# Side-chain choices in a minibinder against a DUF4398 protein

The target is a DUF4398 domain-containing protein from Betaproteobacteria. Its binding site is a largely helical surface, bordered by loops, that mixes hydrophobic side chains with polar and charged ones.

Target sequence: MKLTLNATKTVAASLLLGVVLAGCSSGPPIPSPQLLQRIESAHTPADHESLAQYYEGEATAARTRAAEHRKMAKAYQGMPTGGKGNNNMPSYHDSLATQADSSAADFAKLAEIHRRMAATEKP

The binder is a 64-residue minibinder with two helices joined by a loop.

Starting sequence: MTRERRKRELERKRGIVEEFIRIYEALLRWNEVTGPDLAPEVEEQLARFERTLAEVLEAEREAA

Modelled complex:
């Protein structure tokens, strides 16, 4: 755990993450309201660099999920003997992989923008 | 079953897209205070997510 803010964020984030993970599959986590407030109050390049690192982690997780879904789609496509009624599984997992890749790209772009804001110098 | 799962997936995507919009709106406000060098890029991303939101709403209509 990182700084003194961890105590407050950890309690709220733990409750929200538990609900999201329990109710859904491999989607990205929903940012907490306190994360949005931190972005609004960001005043330093270090704050933006920290948020960039956070979003890079989210992008990596989403890419891992996309790769896993593509492996599953390929495995189902290679099993035609049991697939008379199961032709939906390759398409379903391909769709999830595409969505995860799109999320990863969105997180990576957000991280890039945060890093550019952190690197912007003011005269 | 597939219909319920697709509806849940679309609602999750909608929520995520709406949160990205709020994040970029906050970044735009920050850029106003420190300088406008990134405002066009932030506005371009905001417009992208607004377009994605419209696509999600269309997909929800089709799933209903």
């Amino acid at each position: 755990m990182k700084l003194t803010l961890n105590a407050t964020k950890t309690v709220a984030a733990s409750l929200l993450l538990g609900v999201v993970l329990a109710g859904c599959s491999s989607g990205p986590p929903i940012p907490s309201p306190q994360l949005l407030q931190r972005i609004e109050s960001a005043h330093t390049p270090a704050d933006h660099e920290s948020l960039a690192q956070y979003y890079e982690g989210e992008a990596t997780a989403a890419r891992t999920r996309a790769a896993e879904h593509r492996k599953m789609a390929k495995a189902y496509q290679g099993m035609p003997t049991g697939g008379k009624g199961n032709n939906n599984m390759p398409s379903y997992h391909d769709s999830l992989a595409t969505q995860a890749d799109s999320s990863a790209a969105d997180f990576a772009k957000l991280a890039e923008i945060h890093r550019r804001m952190a690197a912007t110098e003011k005269p | 079953m597939t219909r319920e799962r697709r509806k849940r997936e679309l609602e999750r995507k909608r929520g995520i897209v709406e949160e990205f919009i709020r994040i970029y709106e906050a970044l735009l406000r920050w850029n106003e205070v420190t300088g406008p060098d990134l405002a066009p890029e932030v506005e371009e991303q905001l417009a992208r997510f607004e377009r994605t939101l419209a696509e999600v709403l269309e997909a929800e209509r089709e799933a209903a």

All structures and outcomes here are computed rather than measured. Each round makes one mutation in the running best, which is at first the starting design.

Round 1. The predicted outcome of R12I for engagement of the target is a loss. R12, in the binder's first helix, lies against target C24, whereas the isoleucine variant cannot be placed reliably. A short, branched side chain may be a poor substitute for arginine's reach. R12 stays.

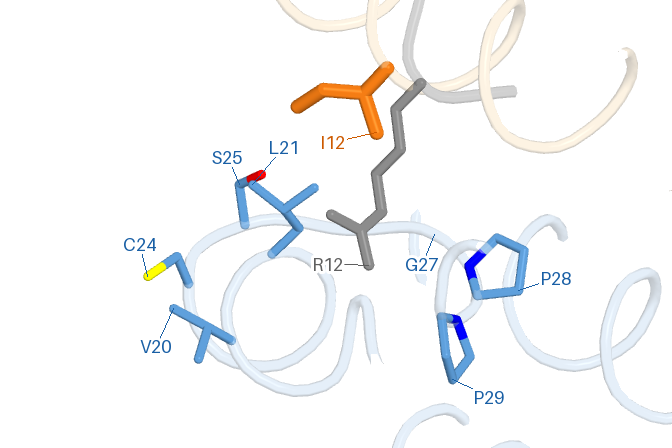
R12I is shown with the old side chain in gray, the new one in orange and target residues, including L21, C24 and S25, in blue. Dashes in these pictures mark polar contacts in a single prediction; some don't hold up in repeat predictions, and the text doesn't count them.

Round 2. If E9F is tested, it should come out ahead of the running best. E9, in the first helix, has no consistent partner, but phenylalanine rests on target S95, L96 and Q99. The binder shifts, and its N31 leaves target M117. Covering more of a target helix with a broad ring probably outweighs that loss, and E9F is carried forward.

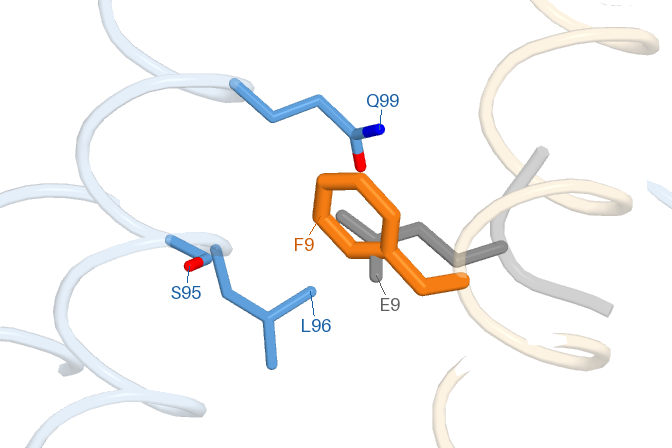
E9F is shown with target S95, L96 and Q99.

Round 3. With R5Q, the modelled association of this binder with the target seems to improve. Both side chains meet target Y92 from the beginning of the first helix. Elsewhere, binder T2 gains contact with target N88, and binder R12 with target L96. Removing a long, charged side chain may let this end of the helix settle against the target. R5Q is kept.

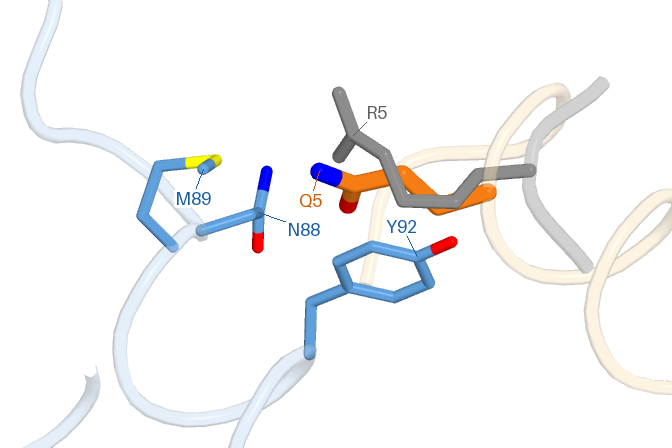
R5Q is shown with target N88, M89 and Y92.

Round 4. Against the running best, F9N likely loses on predicted binding. The phenylalanine lies on target S95 and Q99. Asparagine touches target Y92 and hydrogen-bonds to S95 and, through its backbone, to Q99, but binder I16 and A26 lose target Q99 and E40, respectively. Even among polar neighbors, hydrogen bonds apparently fail to replace the ring's surface. F9 stays.

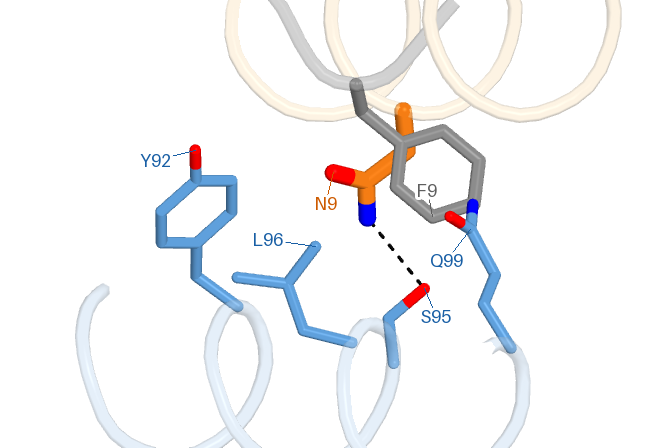
F9N is shown with target Y92, S95, L96 and Q99.

Round 5. The computed outcome of Y24M is a large loss of engagement. From the first helix, Y24 spans target L110 and I113, while methionine reaches only L110. Binder R12 and I16 also lose their contacts around target L96 and Q99. Hydrophobic character alone seems insufficient, perhaps because a slender, flexible chain cannot cover the patch as a rigid ring does. Y24 is retained.

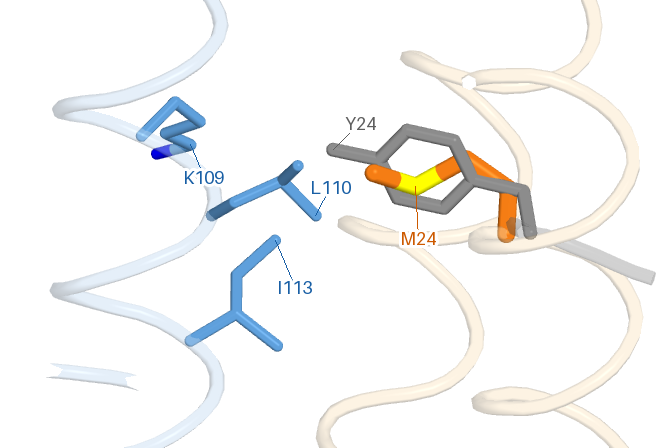
Y24M is shown with target K109, L110 and I113.

Round 6. If Y24E is tested, it should fall far behind the running best. The tyrosine's contacts with target L110 and I113 give way to an uncertain placement. A plausible reading is that glutamate both removes the ring and brings a charge to a nonpolar patch, where shedding water is costly. Y24 again stays.

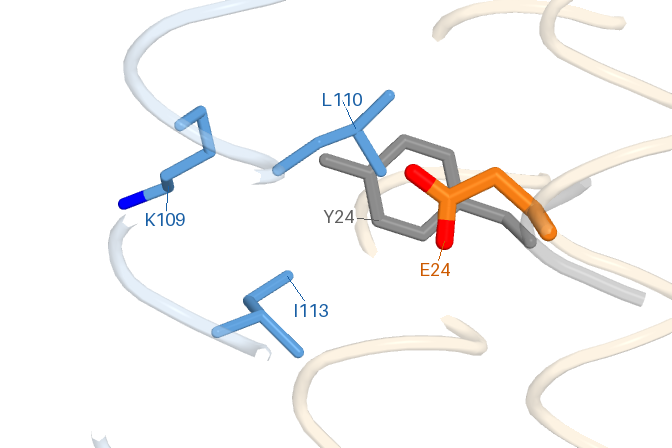
Y24E is shown with target K109, L110 and I113.

Round 7. With T2D, the predicted association seems to hold. T2, in the binder's N-terminal loop, sits against target N88, which aspartate only grazes, and binder R12 loses target L96. Neither contact appears decisive, and the running best keeps T2.

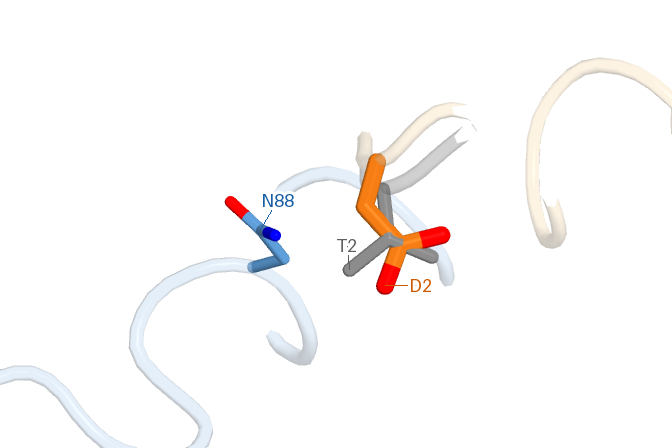
T2D is shown with target N88.

Round 8. Against the running best, F20Y likely loses heavily on computed binding. F20, midway along the first helix, nestles among target D106, F107 and L110. The tyrosine variant has no dependable bound arrangement. Since the only addition is a hydroxyl, the site may be too tight for it or lack a suitable hydrogen-bond partner. F20 is retained.

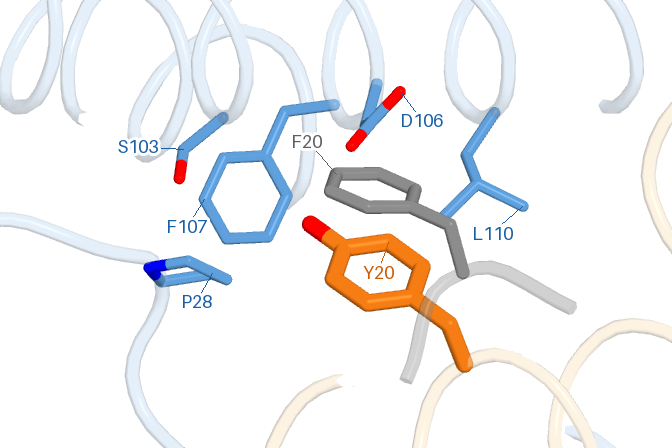
F20Y is shown with target P28, S103, D106, F107 and L110.

Round 9. The expected outcome of P36K for engagement of the target is an improvement. P36, in the loop between the binder's helices, makes no lasting contact, whereas lysine lies against target E121 and forms a salt bridge with it. This charge pair probably more than repays two lost contacts, binder R12 with target L96 and binder L38 with target R116. P36K joins the running best.

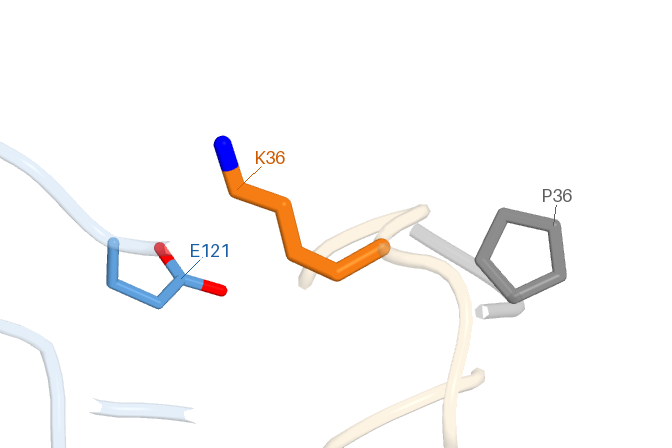
P36K is shown with target E121, the old binder superimposed on the new pose.

Round 10. If F9Q is tested, it should come out far behind the running best. Where the ring rests on target S95 and Q99, glutamine merely brushes these and L96. Binder L38 regains target R116, but binder I23 loses target P31, A26 loses target I39, and R29 loses its salt bridge to target E40. With a second amide faring poorly here, the ring looks like an anchor that helps seat the whole helix. F9 stays.

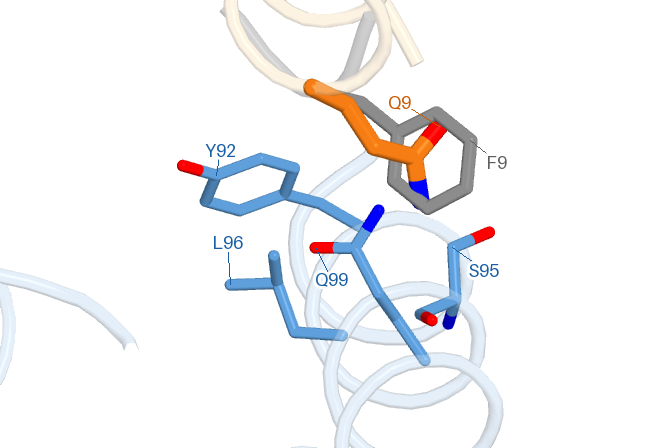
F9Q is shown with target Y92, S95, L96 and Q99.

Round 11. With E41R, the modelled association seems to deteriorate sharply. E41, in the second helix, forms salt bridges with target K109 and R116. Arginine finds no stable partner, presumably because those positive charges repel it. The binder shifts, separating its A26 from target I39 and breaking the hydrogen bond from its W30 to the backbone of target A42. E41 is kept.

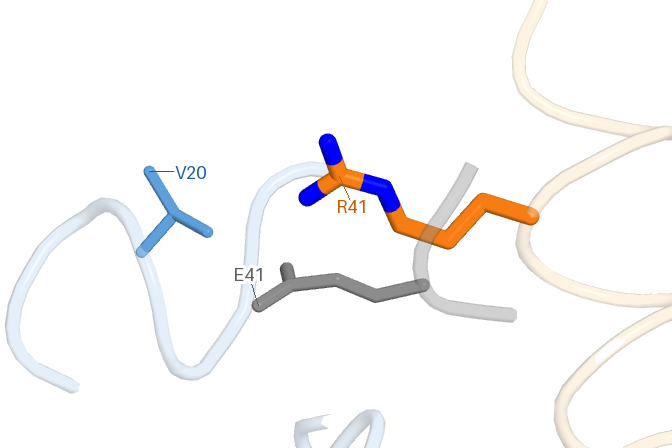
E41R is shown with target V20, the old binder superimposed on the new pose.

Round 12. Against the running best, Q5I likely ties on predicted binding. Isoleucine meets target Y92 as glutamine does, although binder M1 loses touch with that ring. A polar and a nonpolar residue serve about equally, which suggests that the gain in round 3 comes from removing arginine's charge or length. Q5 stays.

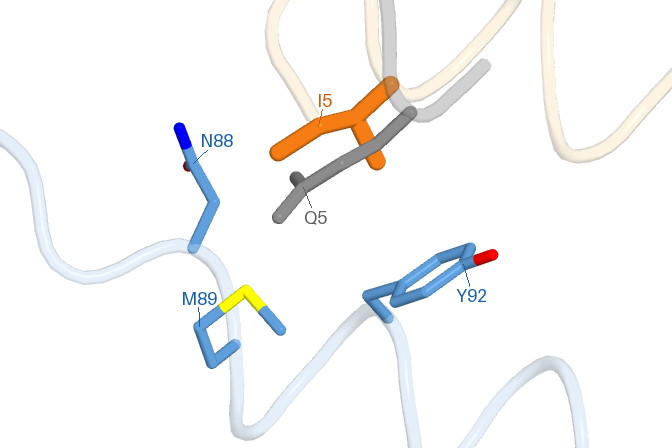
Q5I is shown with target N88, M89 and Y92.

Round 13. The computed outcome of R29H is essentially no change in engagement. R29, late in the first helix, forms a salt bridge with target E40, which histidine scarcely reaches. Meanwhile, binder R12 recovers target L96. Either the bridge contributes little or the recovered contact offsets it. R29 remains.

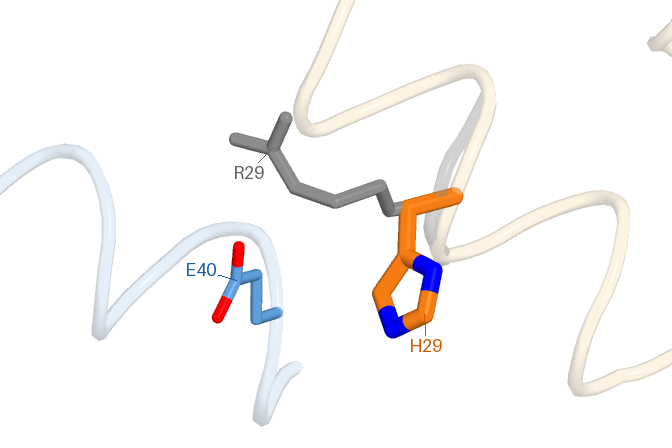
R29H is shown with target E40, the old binder superimposed on the new pose.

Round 14. If K36R is tested, it should come out level with the running best. Arginine makes less close contact with target E121 than lysine does but preserves the salt bridge. Positive charge therefore seems to matter more than exact shape at this loop position. K36 stays.

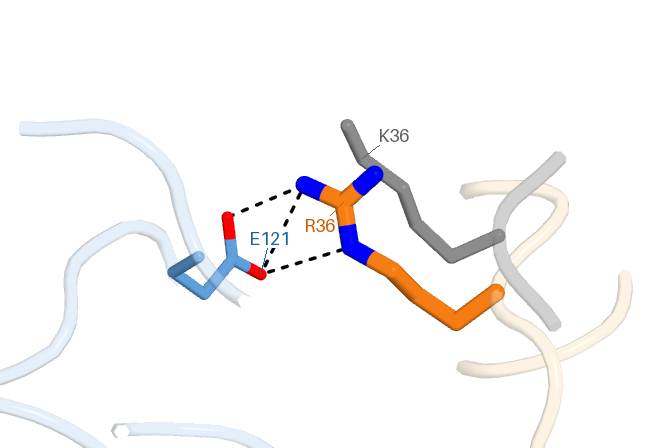
K36R is shown with target E121.

Round 15. With A39P, the predicted association seems to improve. A39, in the loop just before the second helix, has no regular contact with the target, while proline settles against target M117. Binder E41 loses its salt bridge to target K109 but keeps the one to R116. Proline's nonpolar ring suits methionine, and its restricted backbone may also steady the loop. A39P is carried forward.

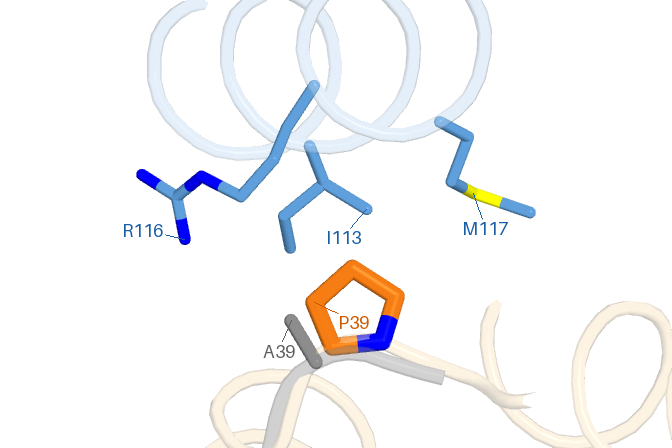
A39P is shown with target I113, R116 and M117.

Round 16. Against the running best, A26S likely ties on modelled binding. Both residues fit against target I39 and E40 from the first helix, and serine adds a hydrogen bond to E40. That bond may simply replace ones the two groups would otherwise make with water. A26 is retained.

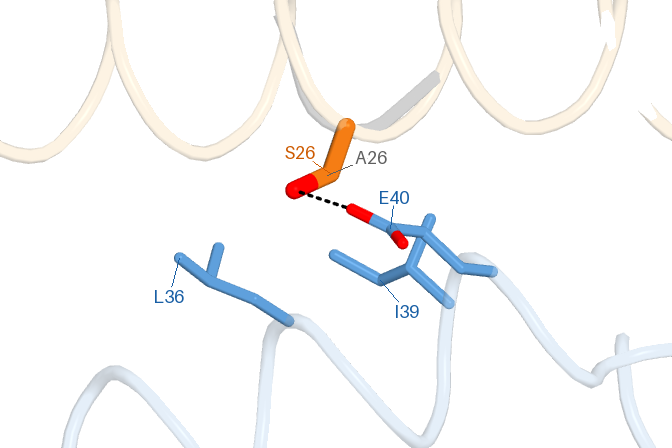
A26S is shown with target L36, I39 and E40.

The best design overall combines R5Q, E9F, P36K and A39P. It is predicted to bind far better than the starting design, and its interface is modelled with confidence.

Final sequence: MTREQRKRFLERKRGIVEEFIRIYEALLRWNEVTGKDLPPEVEEQLARFERTLAEVLEAEREAA

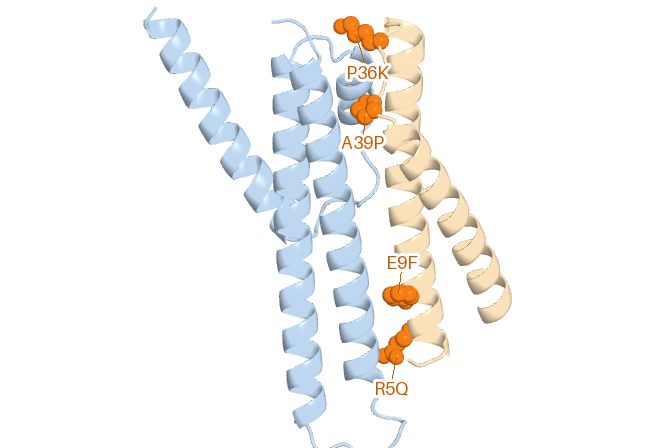
The final complex is shown with the target in pale blue, the binder in pale orange and the side chains that differ from the start as orange spheres.

Against this target, the predictions favor a row of aromatic side chains along the binder's first helix: F9 against target S95 and Q99, F20 against target D106, F107 and L110, and Y24 across target L110 and I113. Binder I23, L27 and W30 extend this hydrophobic face, though no round tests them. Around it, the predictions favor complementary charges, with glutamate at binder position 41 facing target R116 and lysine or arginine at 36 facing target E121. They also favor proline at 39 beside target M117 and an uncharged glutamine or isoleucine at 5 beside target Y92. Binder positions 2, 26 and 29 tolerate the alternatives tried.

The binder changes to avoid, by the same predictions, are giving up the ring at 9 or 24, adding a hydroxyl to F20, reversing the charge at 41 and, at least in the starting design, replacing R12 with isoleucine.